# Substitutions in a nanobody against TusC

The target is the sulfurtransferase complex subunit TusC from Gammaproteobacteria.

Target sequence: MSTTETKNLLFVFDKAPHSSPAAKEGLDALLTASAFGQNVTLLLIGDGIYQIMTNQDPSLLPSKNTAAIFQALDMYGIEKIVTLQSTLDERNLTTADLTIECGIISNDEIADLYSAQQQILSF

Starting nanobody, numbered sequentially: EVQLVESGGGLVQPGGSLRLSCTTSTSLDSLSLMGWYRQAPGKQRELVASIKKDGRTYYADSMKGRFTISRDNARNTVFLEMNNLTTEDTAVYYCNAREKPSMYNTDIYWGQGTQVTVSS

Co-folded model of the target and the binder:
């Protein structure tokens, strides 16, 4: 049974690679939601930004499988990938440090993003 | 409103080949991403292959080397060539098209699905 409306779902990743299995669980859920046509947005904040970092010691990166999925998100139809300017600034990062294209939003813009979502899922 | 019409499914023996076609009601140039998904009984729908407007392709790991996605802009058609098929490839195959997303909505279109059955 399909609904008459696409749901807006926000997936928030805030945990560092290797700190827990949460990133893999979150990616599985994200890919499933996208495969069933939901309107998904991926928000990487806090230490979650390290899931998509370049130029790191290979032992500090996410698992090879997880990293590959992040790098192919646009091919899965997941193109709304964002972070906060403060997340980057606090870690002395720029978009050049990231492995995938990631939009930057302000704290004011994140409130609008959250209010537009039918579900918000943290990982 | 974009309509997608799939064809080319059917019954095939293991080791065989099929070519699926998906014809769109609009120019492929208006779509940012085309893809093939499949759903076997009792399993979740999964990506098989996708192709971007710029021609970049992606294949799920289990399909690499056996499946090829391609597009023909003149015919508004995307193809999935499937070779060396096994019983594990039995599923309904769905064509998917996506327009550039907005903040609140992603225009996503699905075909009706075409059955592929691999059995001896």
């Amino acid at each position: 049974m399909s609904t008459t409306e696409t749901k807006n779902l926000l997936f928030v990743f805030d945990k560092a690679p290797h700190s827990s299995p949460a990133a893999k669980e979150g990616l599985d859920a994200l890919l499933t939601a996208s495969a069933f046509g939901q309107n998904v947005t991926l928000l990487l904040i806090g230490d979650g930004i390290y899931q998509i970092m370049t130029n790191q010691d290979p032992s500090l990166l996410p698992s090879k499988n997880t990293a590959a999925i992040f790098q192919a998100l646009d091919m899965y139809g997941i193109e709304k990938i964002v972070t906060l300017q403060s997340t980057l600034d606090e870690r002395n990062l720029t978009t050049a440090d990231l492995t995938i294209e990631c939009g930057i939003i302000s704290n004011d813009e994140i409130a609008d993003l959250y209010s537009a979502q039918q579900q918000i899922l943290s990982f | 409103e974009v309509q997608l019409v799939e064809s080319g499914g059917g019954l095939v023996q293991p080791g065989g080949s099929l070519r699926l076609s998906c014809t769109t009601s609009t120019s492929l140039d208006s779509l940012s991403l085309m893809g093939w998904y499949r759903q076997a009984p009792g399993k979740q729908r999964e990506l098989v292959a996708s192709i971007k407007k710029d021609g970049r392709t992606y294949y799920a790991d289990s399909m690499k080397g056996r499946f090829t996605i391609s597009r023909d802009n003149a015919r508004n058609t995307v193809f999935l060539e499937m070779n060396n098929l096994t019983t594990e490839d039995t599923a309904v195959y769905y064509c998917n098209a996506r327009e550039k997303p907005s903040m609140y909505n992603t225009d996503i279109y699905w075909g009706q699905g075409t059955q592929v059955t691999v059995s001896s």

All structures and binding effects described here are computed, and none has been measured.

## Step 1

The binder changes from L to Q at position 33 in CDR1, and from S to V at 50 and K to L at 52 in CDR2. L33 and K52 pack on the target's M75, S50 hydrogen-bonds to its backbone, and K52 forms salt bridges with the target's D74 and E79.

Together, the changes seem to hurt predicted binding badly. No reliable pose emerges. Losing a positive charge beside two acidic residues is one plausible cause.

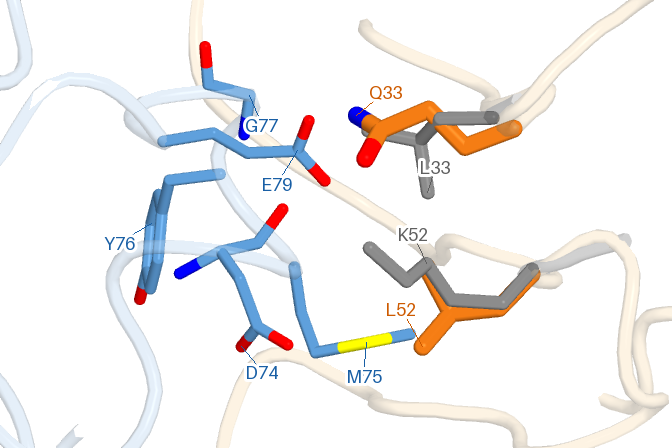
L to Q at 33 and K to L at 52, overlaid on the earlier pose near the target's D74, M75 and E79, with old side chains gray, new ones orange and target residues blue. Each close-up shows one of several predicted models, with close polar atoms joined by dashes; the discussion ignores those that don't recur across predictions.

## Step 2

The substitutions are Y to R at position 58 in CDR2 and Y to F at 104 in CDR3. Y58 lies against the target's A72, M75 and Y76 and hydrogen-bonds to Y76. Y104's backbone bonds to the target's N39.

This variant is predicted to bind far less strongly, and the model cannot place it. Phenylalanine can make the same backbone bond, so suspicion falls on position 58.

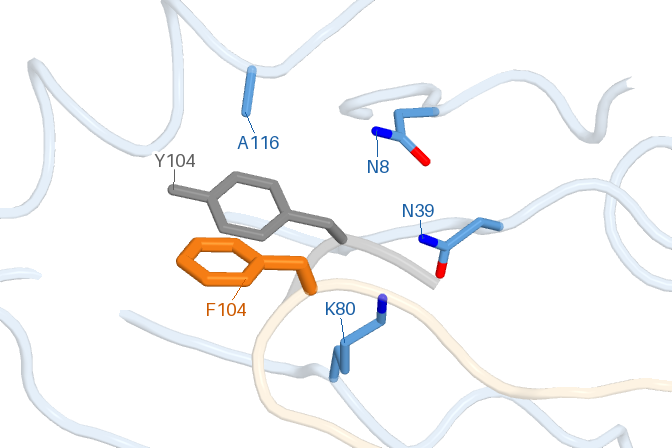
Y to F at 104, overlaid on the earlier pose near the target's N39 and K80.

## Step 3

CDR3 takes N to D at position 105 and I to L at 108. N105 only grazes the target's N39 and K80, while I108 rests on the target's G37.

The predicted interaction is greatly weakened, leaving no convincing pose. Either the added charge or the altered branching could be responsible.

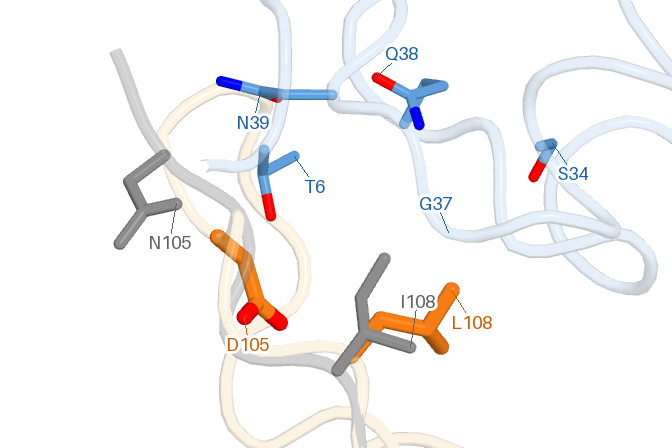
N to D at 105 and I to L at 108, overlaid on the earlier pose near the target's G37 and N39.

## Step 4

S to W at position 50 replaces the small side chain that bonds to the backbone of the target's M75.

The variant shows much poorer predicted binding. Its placement is uncertain. With these binder neighbors, the large ring may find no arrangement that repays the lost hydrogen bond.

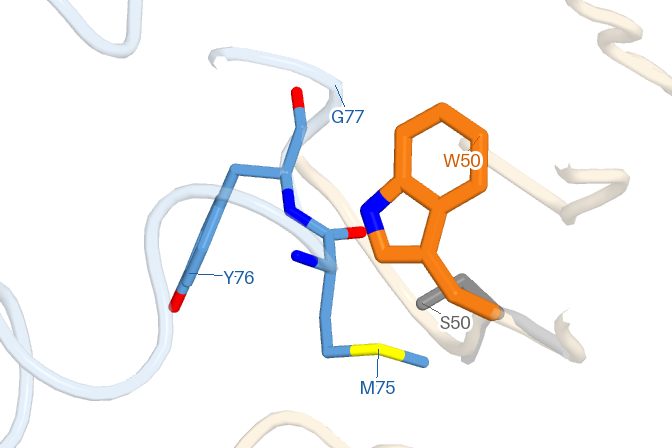
S to W at 50, overlaid on the earlier pose near the target's M75, Y76 and G77.

## Step 5

This step combines K to S at position 52, R to P at 56 and I to S at 108. K52 pairs with the target's D74 and E79, R56 also pairs with D74, and I108 touches the target's G37.

The combination seems very damaging in the model. No dependable pose remains. Removing both partners of D74 is a likely cause, though proline may also distort CDR2.

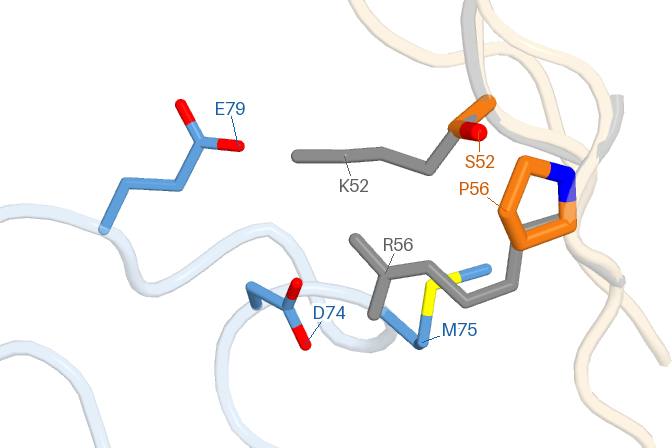
K to S at 52 and R to P at 56, overlaid on the earlier pose near the target's D74 and E79.

## Step 6

Y to K at position 58 removes the ring that covers the target's A72, M75 and Y76.

The lysine variant is expected to bind much less strongly, and its pose is unresolved. This lone substitution suggests that a flexible, charged chain is a poor replacement for a flat ring on this largely nonpolar patch.

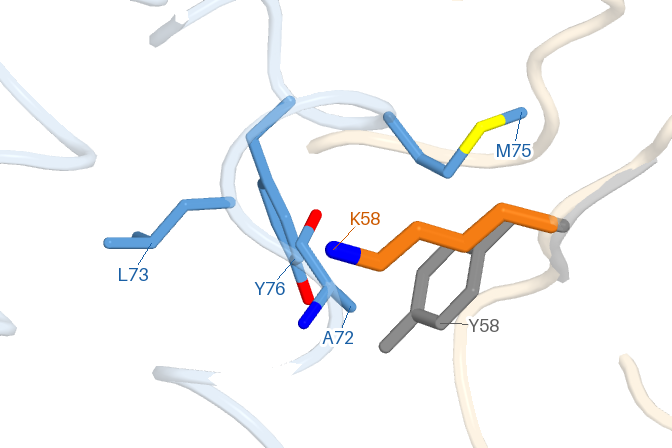
Y to K at 58, overlaid on the earlier pose near the target's A72, M75 and Y76.

## Step 7

The substitutions are S to V at position 32 in CDR1 and N to A at 105. S32 brushes the target's E79, and N105 brushes the target's N39 and K80.

The predicted interaction is roughly preserved, and the starting sequence remains the best design so far. V32 makes no lasting contact and A105 keeps the same light touch, so neither original side chain appears essential.

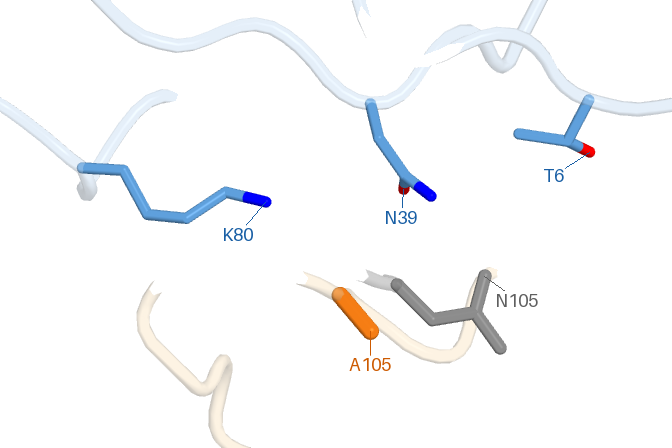
N to A at 105, near the target's N39 and K80.

## Step 8

CDR2 takes S to A at position 50 and I to P at 51. S50 bonds to the backbone of the target's M75, a residue that I51 hardly reaches.

The variant shows far poorer predicted binding, with no trustworthy pose. Alanine lacks the bonding hydroxyl, and proline may disrupt the binder's strand.

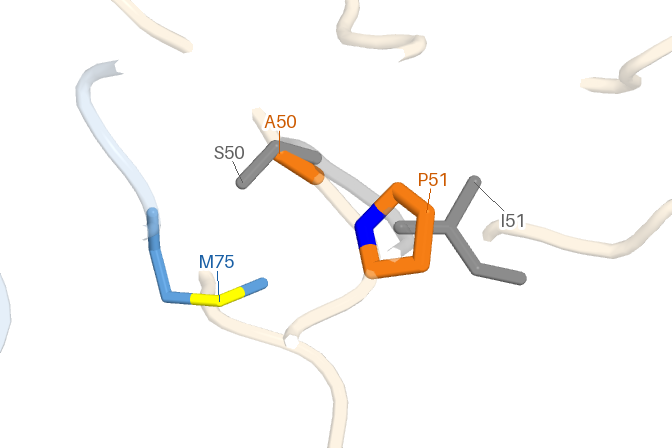
S to A at 50 and I to P at 51, overlaid on the earlier pose near the target's M75.

## Step 9

CDR1 takes S to N at position 32 and L to T at 33. S32 skims the target's E79, and L33 packs on the target's M75.

The pair seems to hurt predicted binding, and the pose is doubtful. Smaller, more polar threonine may cover the methionine poorly, although its effect is not isolated.

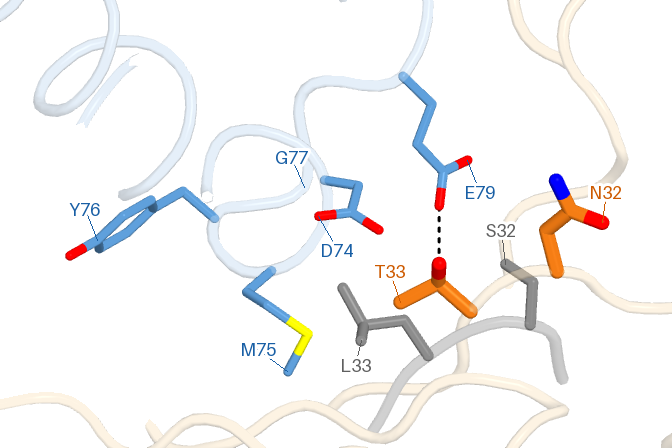
S to N at 32 and L to T at 33, near the target's M75 and E79.

## Step 10

Y to S at position 58 keeps a hydroxyl but removes the ring lying on the target's A72, M75 and Y76.

The serine variant is predicted to bind far less strongly, and no clear pose forms. A hydroxyl on so short a side chain apparently cannot replace the ring's packing.

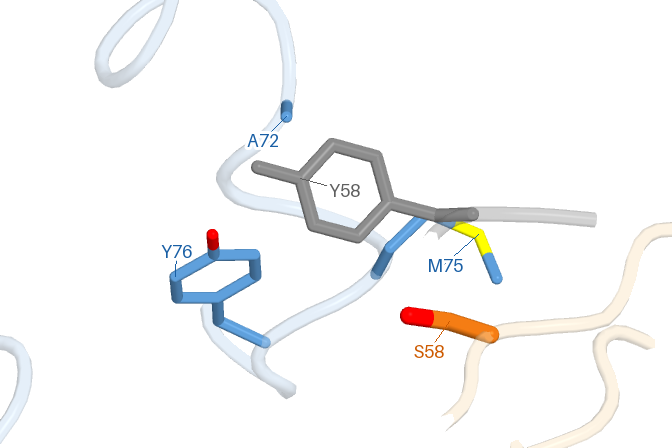
Y to S at 58, near the target's A72, M75 and Y76.

## Step 11

M to Q at position 103 alters a CDR3 residue that only just reaches the target's K80 and L113.

The predicted interaction is strengthened, making this the best design so far. Q103 has no persistent target contact, so the contacts do not explain the gain.

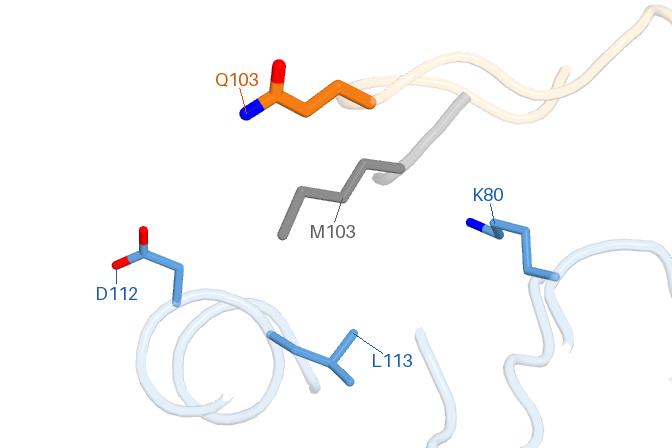
M to Q at 103, near the target's K80, D112 and L113.

## Step 12

With Q103 in place, the substitutions are L to I at position 33 and N to W at 105. L33 packs on the target's M75, while N105 now has no regular contact.

The variant shows better predicted binding, and both substitutions are kept. I33 touches the target's G77 as well as M75, and W105 packs on the target's N39. The binder's framework R45 also gains contact with the target's A35. Broader packing plausibly helps, but the credit cannot be divided.

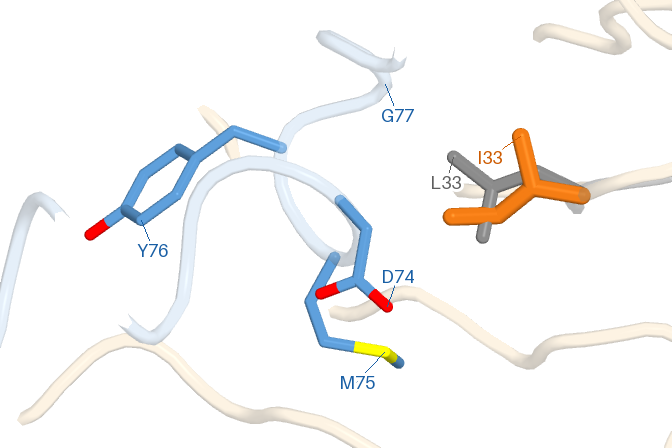
L to I at 33, near the target's M75 and G77.

## Step 13

The substitutions are L to F at position 31 in CDR1 and Y to I at 104. L31 makes no stable contact. Y104 now packs on the target's D112 and bonds through its backbone to the target's N39 and K80.

The changes seem to hurt predicted binding and are dropped. F31 stays off the target, and I104 merely grazes the target's K80, D112 and L113. The binder's S102 and Q103 gain backbone bonds to K80, but its I33 loses the target's G77 and its Q39 loses the target's F36. The missing ring at 104 is the likelier cause.

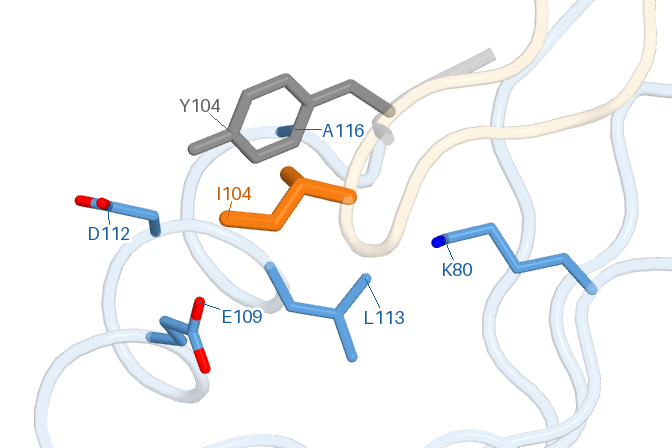
Y to I at 104, near the target's K80, D112 and L113.

## Step 14

This step makes S to T at position 32, S to W at 50 and Y to F at 58. S32 now hydrogen-bonds to the target's E79. S50 bonds to the backbone of the target's M75, and Y58 packs on the target's A72, M75 and Y76, bonding to the last.

The variant is predicted to bind more strongly and becomes the best design so far. The pose shifts. T32 retains the E79 bond, W50 covers the target's M75, Y76 and G77, and F58 packs on M75 and Y76. The binder's I33 moves from M75 to E79, while its Y37 leaves the target's A35 to pack on G37 and bond to the S34 backbone.

Tryptophan at 50 fared badly alone in step 4, so its value evidently depends on context. The new neighbors and shifted pose may give it room.

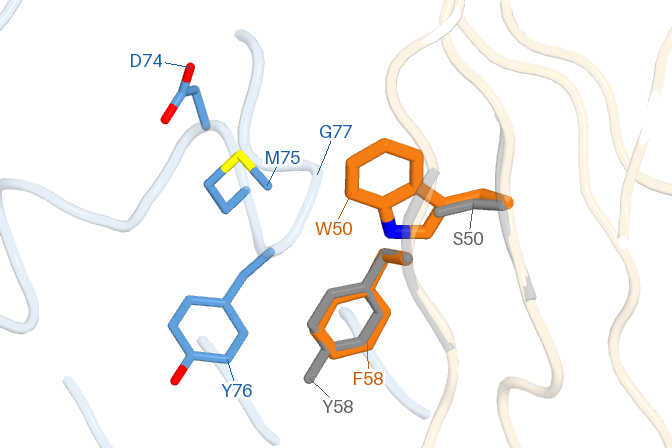
S to W at 50 and Y to F at 58 near the target's M75, Y76 and G77, with the old binder overlaid on the new pose.

## Step 15

The substitutions are I to R at position 33, F to V at 58 and Y to N at 104. I33 packs on the target's G77 and E79, F58 on its M75 and Y76, and Y104 on its I105, E109 and L113.

The predicted interaction is severely weakened, and no credible pose results. Losing two rings and putting a long, charged chain at 33 probably disturbs too much packing.

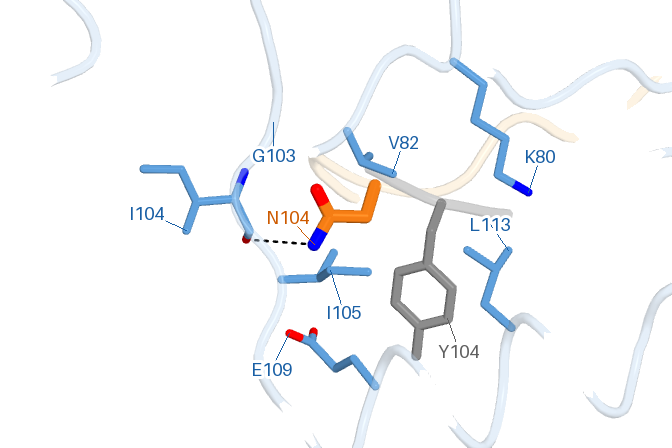
Y to N at 104, overlaid on the earlier pose near the target's I105, E109 and L113.

## Step 16

The step 14 design takes L to F at position 31 and P to R at 101 in CDR3. Neither old residue holds a contact in this pose.

The variant shows better predicted binding, and both substitutions are kept. Neither new side chain engages the target steadily, but the binder's Y37 gains the target's F36, and its W105 gains the target's N8. The effect may be indirect, through loop shape. F31's presence here also supports blaming position 104 in step 13.

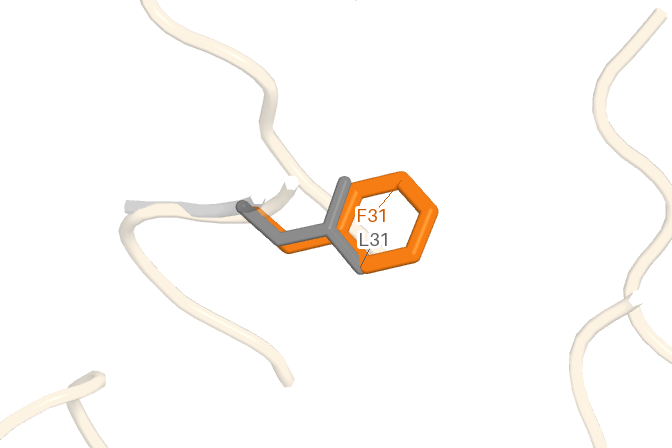
L to F at 31, with no target residue close enough to draw.

## What TusC wants from a binder

The step 16 design is the best overall, with a confidently modelled interface and far better predicted binding than the start.

Final sequence: EVQLVESGGGLVQPGGSLRLSCTTSTSLDSFTIMGWYRQAPGKQRELVAWIKKDGRTFYADSMKGRFTISRDNARNTVFLEMNNLTTEDTAVYYCNAREKRSQYWTDIYWGQGTQVTVSS

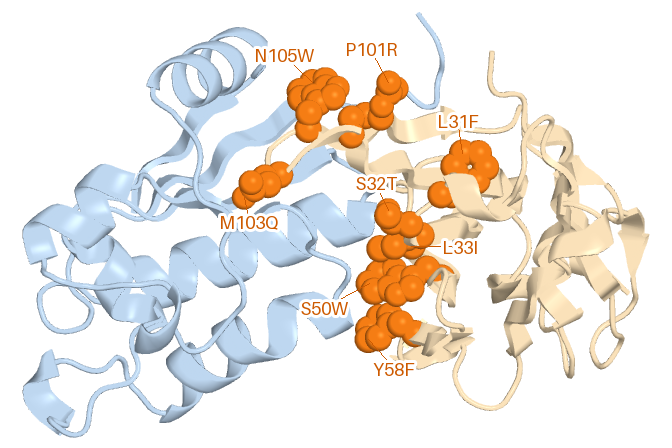
The final complex, with the target pale blue, the binder pale orange and side chains that differ from the start as orange spheres.

The predictions favor nonpolar packing around the target's Y76 and G77, supplied by an aromatic ring at binder position 58, isoleucine at 33 and, in the final context, tryptophan at 50. Beside this patch, the binder's positive K52 and R56 pair with the target's D74, and T32 bonds to the target's E79.

In CDR3, the favored design uses large rings: Y104 on the target's I105, E109 and L113, and W105 on its N8 and A116. The binder's framework also contributes, with Y37, R45, L47 and W110 gripping the target's stretch from S34 to G37.

The clearest thing to avoid is a nonaromatic residue at binder position 58. Less certainly, because they were tried only in combination, the predictions disfavor polar residues at 33, losing the ring at 104, removing the charges at 52 and 56, and proline at 51 or 56.